Designing a minibinder against ComEA

This site on competence protein ComEA from Pseudoalteromonas posed a problem of mixed chemistry. Its helices expose leucine and valine side chains among charged residues and backbone polar groups, so a binder has to cover the greasy parts without burying polar atoms that lack a partner.

The target sequence, possibly a single domain of the protein: MNIKTLLATLALSAALPIMAQPEQASATTQQVADAVVNVNHASAEELTRLPGIGMKKAQAIVRSREEAGDFQDMDALLRVNGIGVNILAKLKGRVSF

The starting minibinder, 81 residues long: DFEIERRLKELAKKYGYFIEVVRIGGSLYIELENDEKGLKVILKRNEDGSFKVFVKDEEGYRPKHFKELEEALNFMEKVLQ

Structure prediction before any mutation:
């Protein structure tokens, strides 16, 4: 049981009137963002919202567009270290250029 | 598609690559990757029946287009060695 889970549970049980605010932060964080991410303009942090894209891959995406120019299509993402066909399949419908 | 997959599985086994096969939209992608060599090679069959081969290694990223499967496979075998 981690501190975040314990605090959310305690706050919910201890202060019902106030509580919907703090305890719902986890639910908000757990919501899958359906928004399309522009890979040519998004920050590394925004890129981590994409499936299969952690900070390391997000930083690699940013470096790649800085060094080799904007991505023109999904296939261009294959040039990025750590992005293969499995991740590309997960990105379908989630990215724009 | 079966023959393309079979041919690439044979190459992956012959030269020691991990293989992944996915479909994205109307295109087939087959990826061969060997971490010890730092090499990733991907065959894409486009919807029009032509082929694109993506080579990613320490030197960089190189896409190349082929009209025929045998040309793409000959190229890939040279790279995979």
């Amino acid at each position: 049981m981690n501190i975040k889970t314990l605090l959310a549970t305690l706050a919910l049980s201890a202060a019902l009137p106030i509580m919907a605010q703090p305890e719902q932060a986890s639910a908000t964080t757990q919501q899958v963002a359906d928004a399309v991410v522009n890979v040519n303009h998004a920050s590394a942090e925004e890129l981590t919202r994409l499936p299969g894209i952690g900070m390391k891959k997000a930083q690699a995406i940013v470096r790649s567009r800085e060094e080799a120019g904007d991505f023109q299509d999904m296939d261009a993402l294959l040039r990025v270290n750590g992005i293969g066909v499995n991740i590309l399949a997960k990105l379908k419908g989630r990215v724009s250029f | 598609d079966f023959e393309i997959e079979r041919r690439l599985k044979e190459l992956a086994k012959k030269y020691g690559y991990f293989i992944e096969v996915v479909r994205i939209g109307g295109s087939l992608y087959i990826e061969l990757e060997n971490d010890e060599k730092g090499l990733k090679v991907i065959l894409k069959r486009n919807e029009d029946g032509s082929f694109k081969v993506f080579v990613k290694d320490e030197e960089g990223y190189r896409p190349k287009h082929f009209k025929e499967l045998e040309e793409a496979l000959n190229f890939m075998e040279k790279v995979l060695q």

The binder faced the site with a five-stranded sheet, covering target L78, V85 and L88 and making polar contacts with target D75 and N86, among others. Each variant was built on the current lead, the best design so far, and all substitutions were in the binder. Every structure and outcome here was computed, and none was checked by experiment.

1. I24E replaced a first-strand isoleucine that lay against target L88, A89 and K92. Predicted binding was weaker, and the starting design remained the current lead. The glutamate formed a salt bridge with K92 but left L88 and A89, while binder E20 gained contact with target V85 and N86. The ion pair probably could not repay the lost hydrophobic packing.

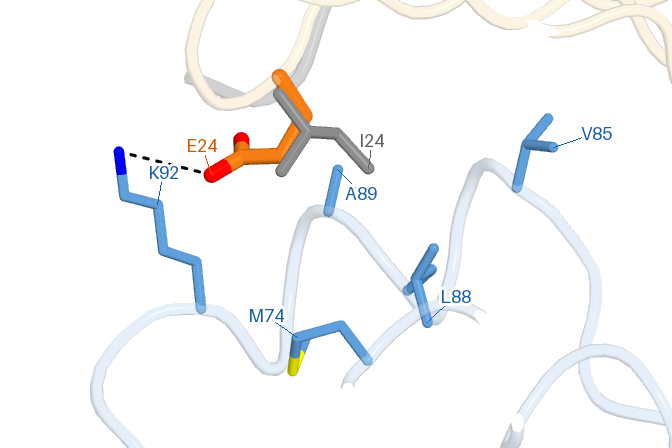
I24E near target L88, A89 and K92, with the old side chain in gray, the new one in orange and target residues in blue. In every panel, a dashed line is a polar contact in that particular model; some don't hold up in repeat predictions, and the text doesn't count them.

2. K40Y exchanged a third-strand lysine that hydrogen-bonded to the backbone of target I83. Predicted binding was essentially unchanged, and the substitution was not kept. The tyrosine found no lasting contact, and binder K56 traded its hydrogen bond to target N81 for bonds to the backbone of target L78 and V80. The I83 bond seemed dispensable, or at least easy to compensate for.

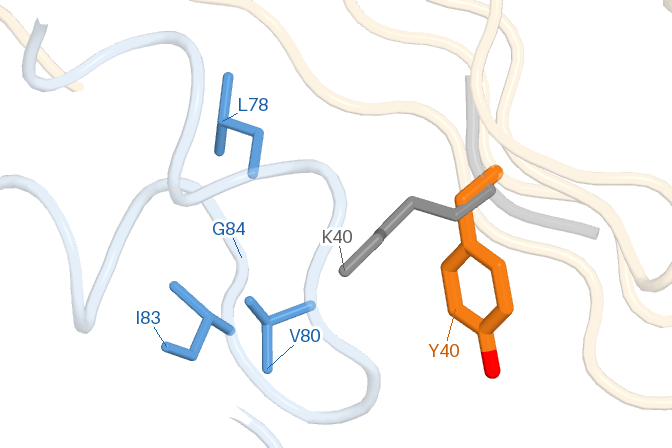
K40Y beside target L78, V80, I83 and G84.

3. I24F/K56I altered the isoleucine on target L88, A89 and K92, plus a fourth-strand lysine that rested on target R79 and hydrogen-bonded to N81. Predicted affinity stayed about level, so the current lead stood. F24 kept the old contacts and added target M74, while I56 lay against target L78 instead of the lysine's partners. Both substitutions may have been neutral, or their effects may have cancelled.

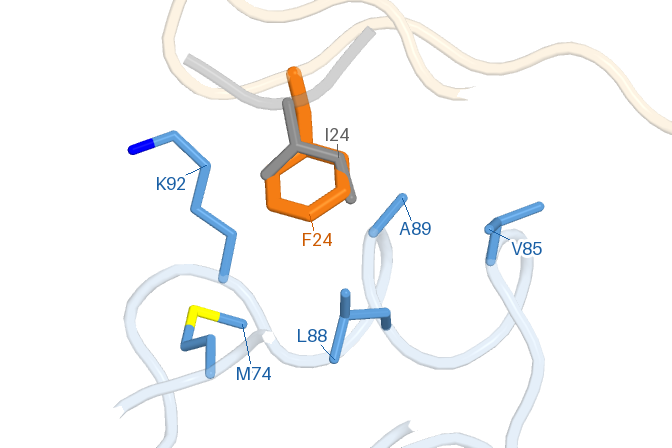
I24F with target M74, L88, A89 and K92.

4. E20D shortened a first-strand acid that hydrogen-bonded to target N86. It made little difference to predicted binding and was not retained. Aspartate formed the same bond, suggesting that either length of side chain could bring a carboxylate to the asparagine.

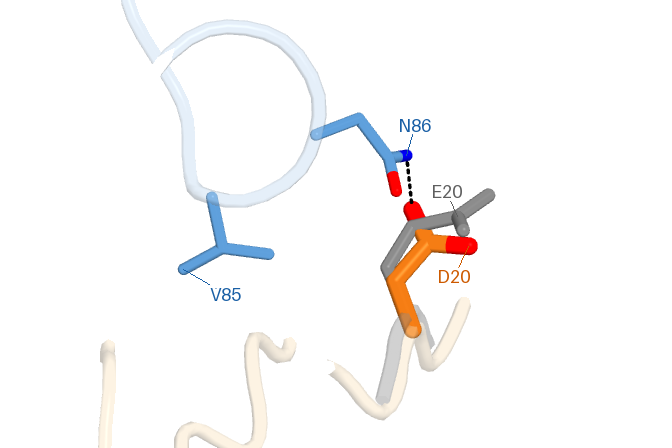
E20D next to target V85 and N86.

5. E31K/I42Y changed two neighboring strands. Binder E31 had touched target V85 and hydrogen-bonded to its backbone, and binder I42 had sat against target L78 and V85. Predicted binding was far weaker, and the pair was discarded. K31 had no stable contact, whereas Y42 still reached both hydrophobic residues. Binder K40 lost its bond to target I83, although binder K52 gained a salt bridge to target D73 and binder K56 a bond to the target L78 backbone. Lysine cannot accept a hydrogen bond as glutamate does, and tyrosine may have been too bulky, but the two effects were not separated.

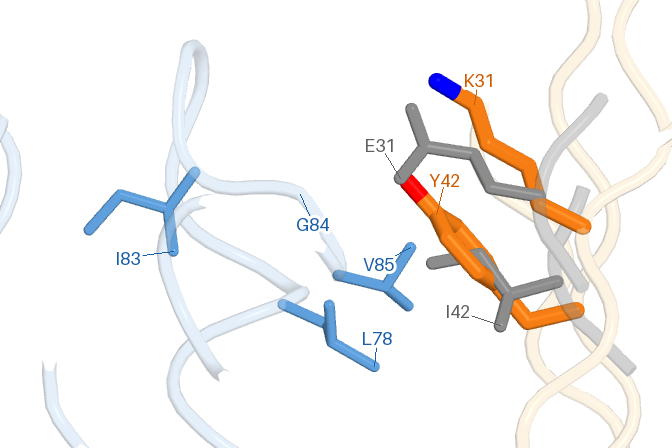
E31K/I42Y around target L78, I83, G84 and V85.

6. I24F/Y61V replaced the isoleucine on target L88, A89 and K92 along with a fifth-strand tyrosine that covered target L78 and R79. Predicted affinity decreased, and neither substitution went forward. F24 held the isoleucine's contacts, but V61 reached only R79. Binder Y29 also stopped packing against target D75, and binder K40 lost its backbone bond. Since I24F had been tolerated in variant 3, removal of the ring at position 61 was the likelier cause, though it was not tested alone.

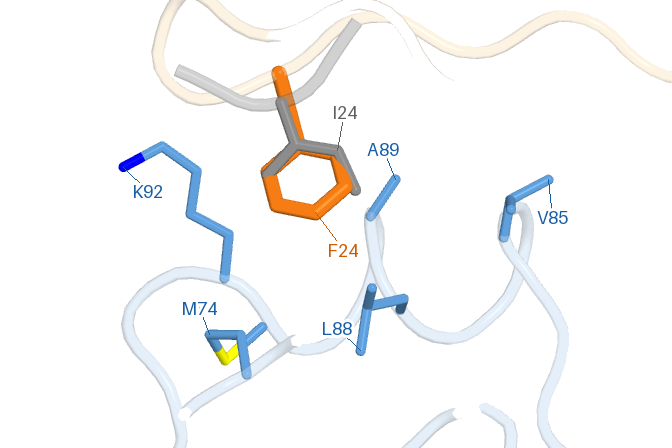
I24F among target M74, V85, L88, A89 and K92.

7. R6K swapped a first-helix arginine that had no persistent contact with the target. Predicted binding was about the same, and the current lead was retained. The lysine made no contact either, as might be expected for a conservative change away from the interface.

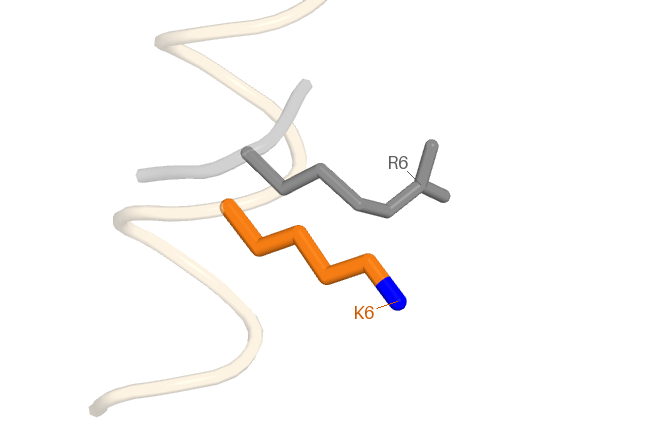
R6K, with no target residue close enough to draw.

8. Y61F removed the hydroxyl from the ring lying on target L78 and R79. Predicted binding was improved, and this variant became the current lead. Phenylalanine touched the same residues, so the contacts alone did not explain the gain. A plain ring may have been cheaper to bury against leucine and the aliphatic stretch of arginine, since it has no hydroxyl to strip of water.

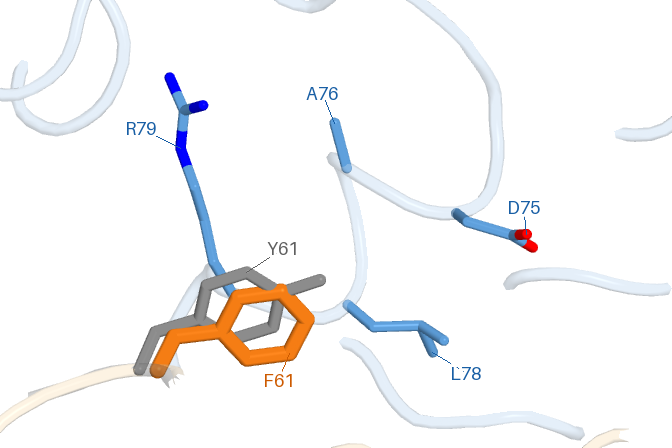
Y61F near target D75, A76, L78 and R79.

9. F2M/R45Y changed one residue in the first helix and another in the third strand, neither in sustained contact with the target. Together they were predicted to improve binding, and both joined the current lead. The new side chains did not engage the target either, and a contact between binder V22 and target N86 dropped out. The contacts offered no explanation, although an effect on the binder's own fold was possible.

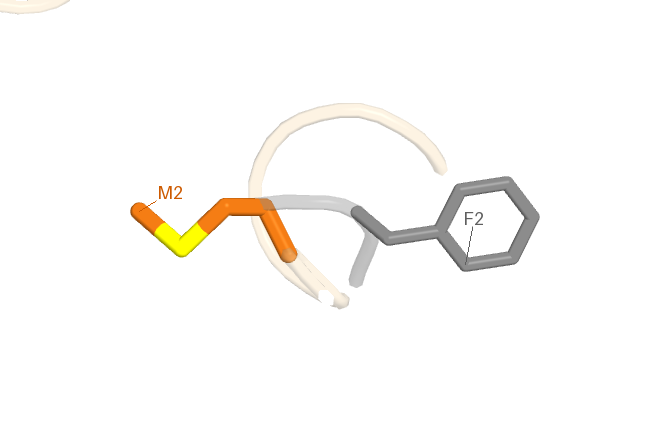
F2M, with no target residue near enough to show.

10. D1S/K56L replaced the N-terminal aspartate, which had no regular target contact, and the lysine that touched target R79 and hydrogen-bonded to N81. Predicted affinity increased, and both substitutions were carried forward. S1 stayed off the target, L56 only grazed target L78 and R79, and binder V22 regained target N86. Removing a positive charge beside R79 might have helped, but K56I had done that in variant 3 without a net gain, so the cause remained uncertain.

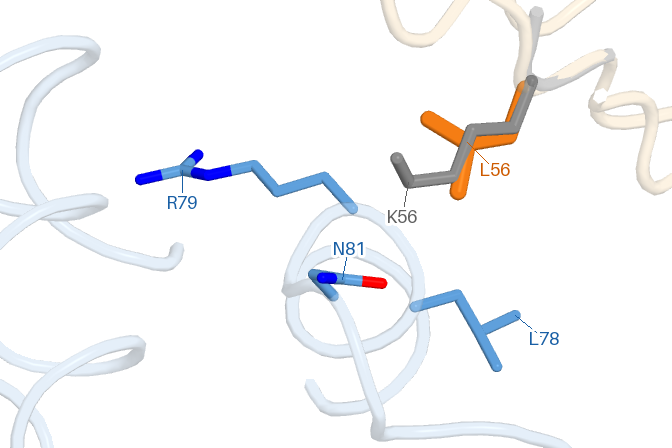
K56L beside target L78, R79 and N81.

11. E31Q/I42V neutralized the glutamate bonded to the target V85 backbone and trimmed the isoleucine on target L78 and V85. Predicted binding was roughly unchanged, and the pair was not adopted. Both new residues preserved those contacts, and binder K40 gained hydrogen bonds to the backbone of target L78 and I83. An amide and a smaller beta-branched side chain could apparently do the same jobs.

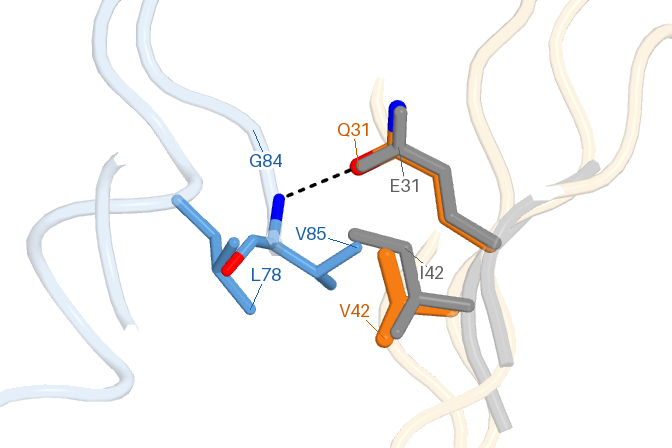
E31Q/I42V with target L78, G84 and V85.

12. K40Q/F54K replaced a lysine that by now only brushed target I83 and G84, and a fourth-strand phenylalanine that lay on target D75 and L78. Predicted binding was sharply reduced, so the current lead stayed. Q40 skimmed G84, K54 made a hydrogen bond to the D75 backbone in place of the ring's packing, and binder V22 lost target N86. Position 40 had already tolerated tyrosine, which pointed to the loss of hydrophobic cover at position 54 without proving it.

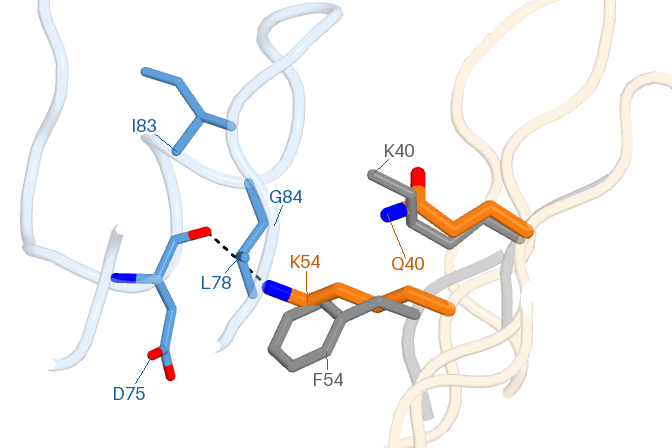
K40Q/F54K around target D75, L78, I83 and G84.

13. F75Y added a hydroxyl to a phenylalanine in the binder's second helix that had no stable target contact. Predicted affinity hardly moved, and the substitution was left out. The tyrosine also stayed clear of the target, which probably explained the lack of effect.

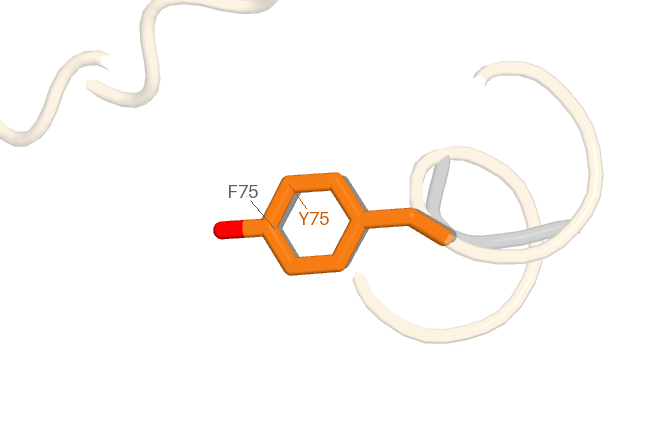
Binder substitution F75Y, with no target residue within drawing range.

14. F61Q put a polar amide in place of the ring on target L78 and R79. This was predicted to impair binding severely, and F61 was kept. Glutamine made no lasting contact, and binder V22 lost target N86. As a single substitution, it gave the clearest sign that this patch favored a large hydrophobic surface, consistent with variants 6 and 8.

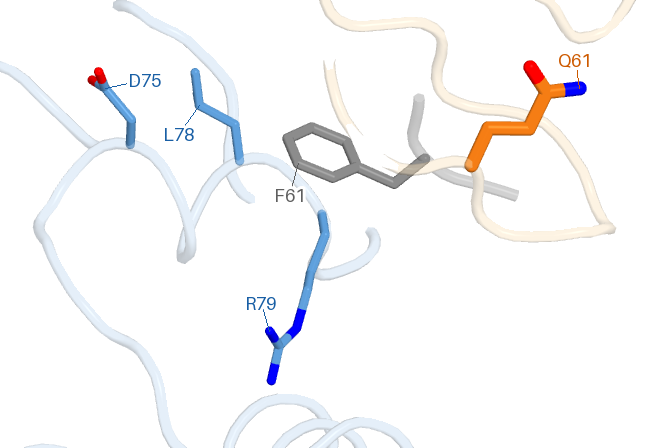
F61Q next to target D75, L78 and R79.

15. E31Q, this time alone, changed the glutamate that touched target V85 and bonded to its backbone. Predicted binding was effectively unchanged, and the current lead kept E31. Glutamine maintained both interactions, suggesting that accepting a hydrogen bond mattered more here than carrying a negative charge.

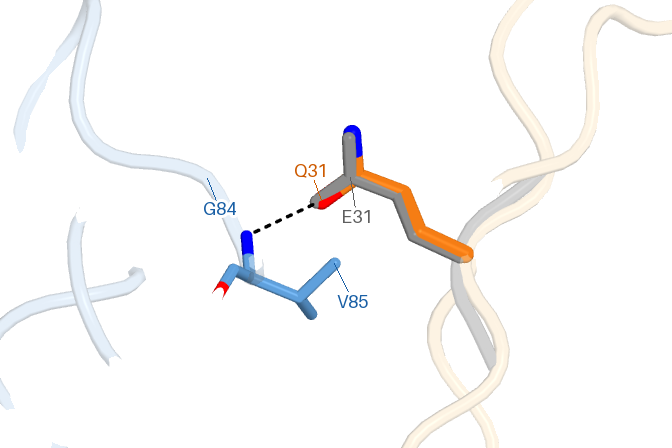
E31Q beside target G84 and V85.

16. E20L/E31R replaced the acids that hydrogen-bonded to target N86 and the target V85 backbone, respectively. Predicted affinity decreased steeply, and the variant was dropped. Both bonds disappeared, leaving only glancing contacts. Binder V22 lost target N86 and binder I42 lost target V85, although binder K52 formed a salt bridge with target D73. As in variant 5, a basic residue at position 31 coincided with a large loss, but E20L could also have contributed.

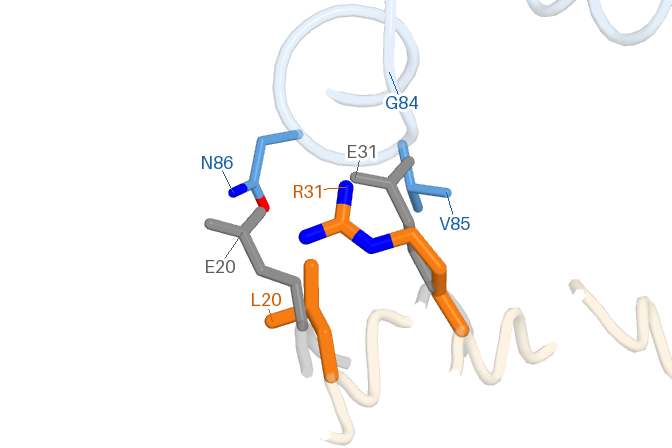
E20L/E31R near target G84, V85 and N86.

17. I42L moved the branch point of the side chain resting on target L78 and V85. Predicted binding was weaker, so isoleucine stayed. Leucine still touched both residues, but binder F54 lost target L78 and binder V22 lost target N86. Given that valine had been tolerated, a beta-branched shape probably let the surrounding side chains fit better.

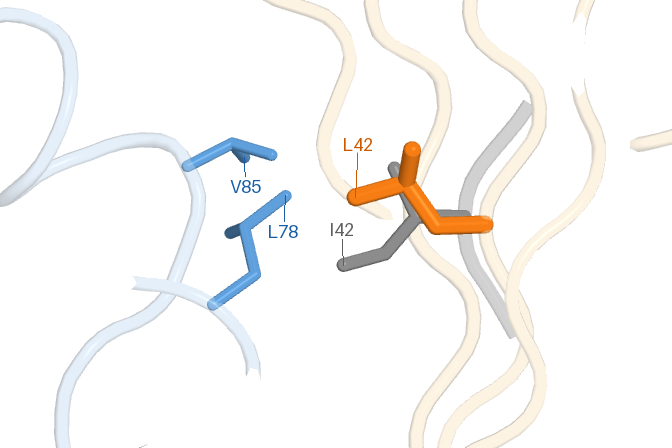
I42L with target L78 and V85.

The best design overall was variant 10, carrying D1S/F2M/R45Y/K56L/Y61F. Its predicted binding was far stronger than that of the starting design, and its interface was modelled with confidence.

The final sequence: SMEIERRLKELAKKYGYFIEVVRIGGSLYIELENDEKGLKVILKYNEDGSFKVFVLDEEGFRPKHFKELEEALNFMEKVLQ

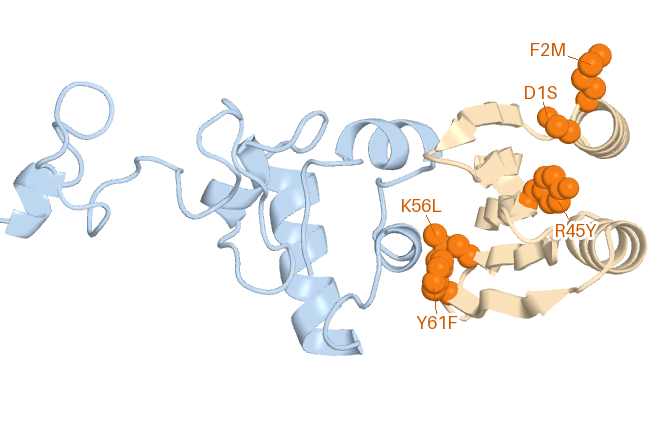
The final complex, with the target in pale blue, the binder in pale orange and side chains that differ from the start as orange spheres.

For this target, the predictions favored a hydrophobic center with polar partners around it. The center comprised binder F61 on target L78 and R79, binder F54 on target D75 and L78, and a beta-branched residue at binder position 42 against target L78 and V85. Binder V22 covered target V85 and N86, and a hydrophobic residue at position 24 covered target L88, A89 and K92.

Among the polar positions, the predictions favored glutamate or glutamine at 31 for the target V85 backbone and either acid at 20 for target N86. Binder Y29 hydrogen-bonded to target D75 while packing against V85 and L88, and binder K44 formed a salt bridge with D75, though neither position was varied. The predictions argued against glutamate at 24, leucine at 42 and glutamine at 61. On the less direct evidence of paired substitutions, they also disfavored a basic residue at 31, lysine at 54 and valine at 61.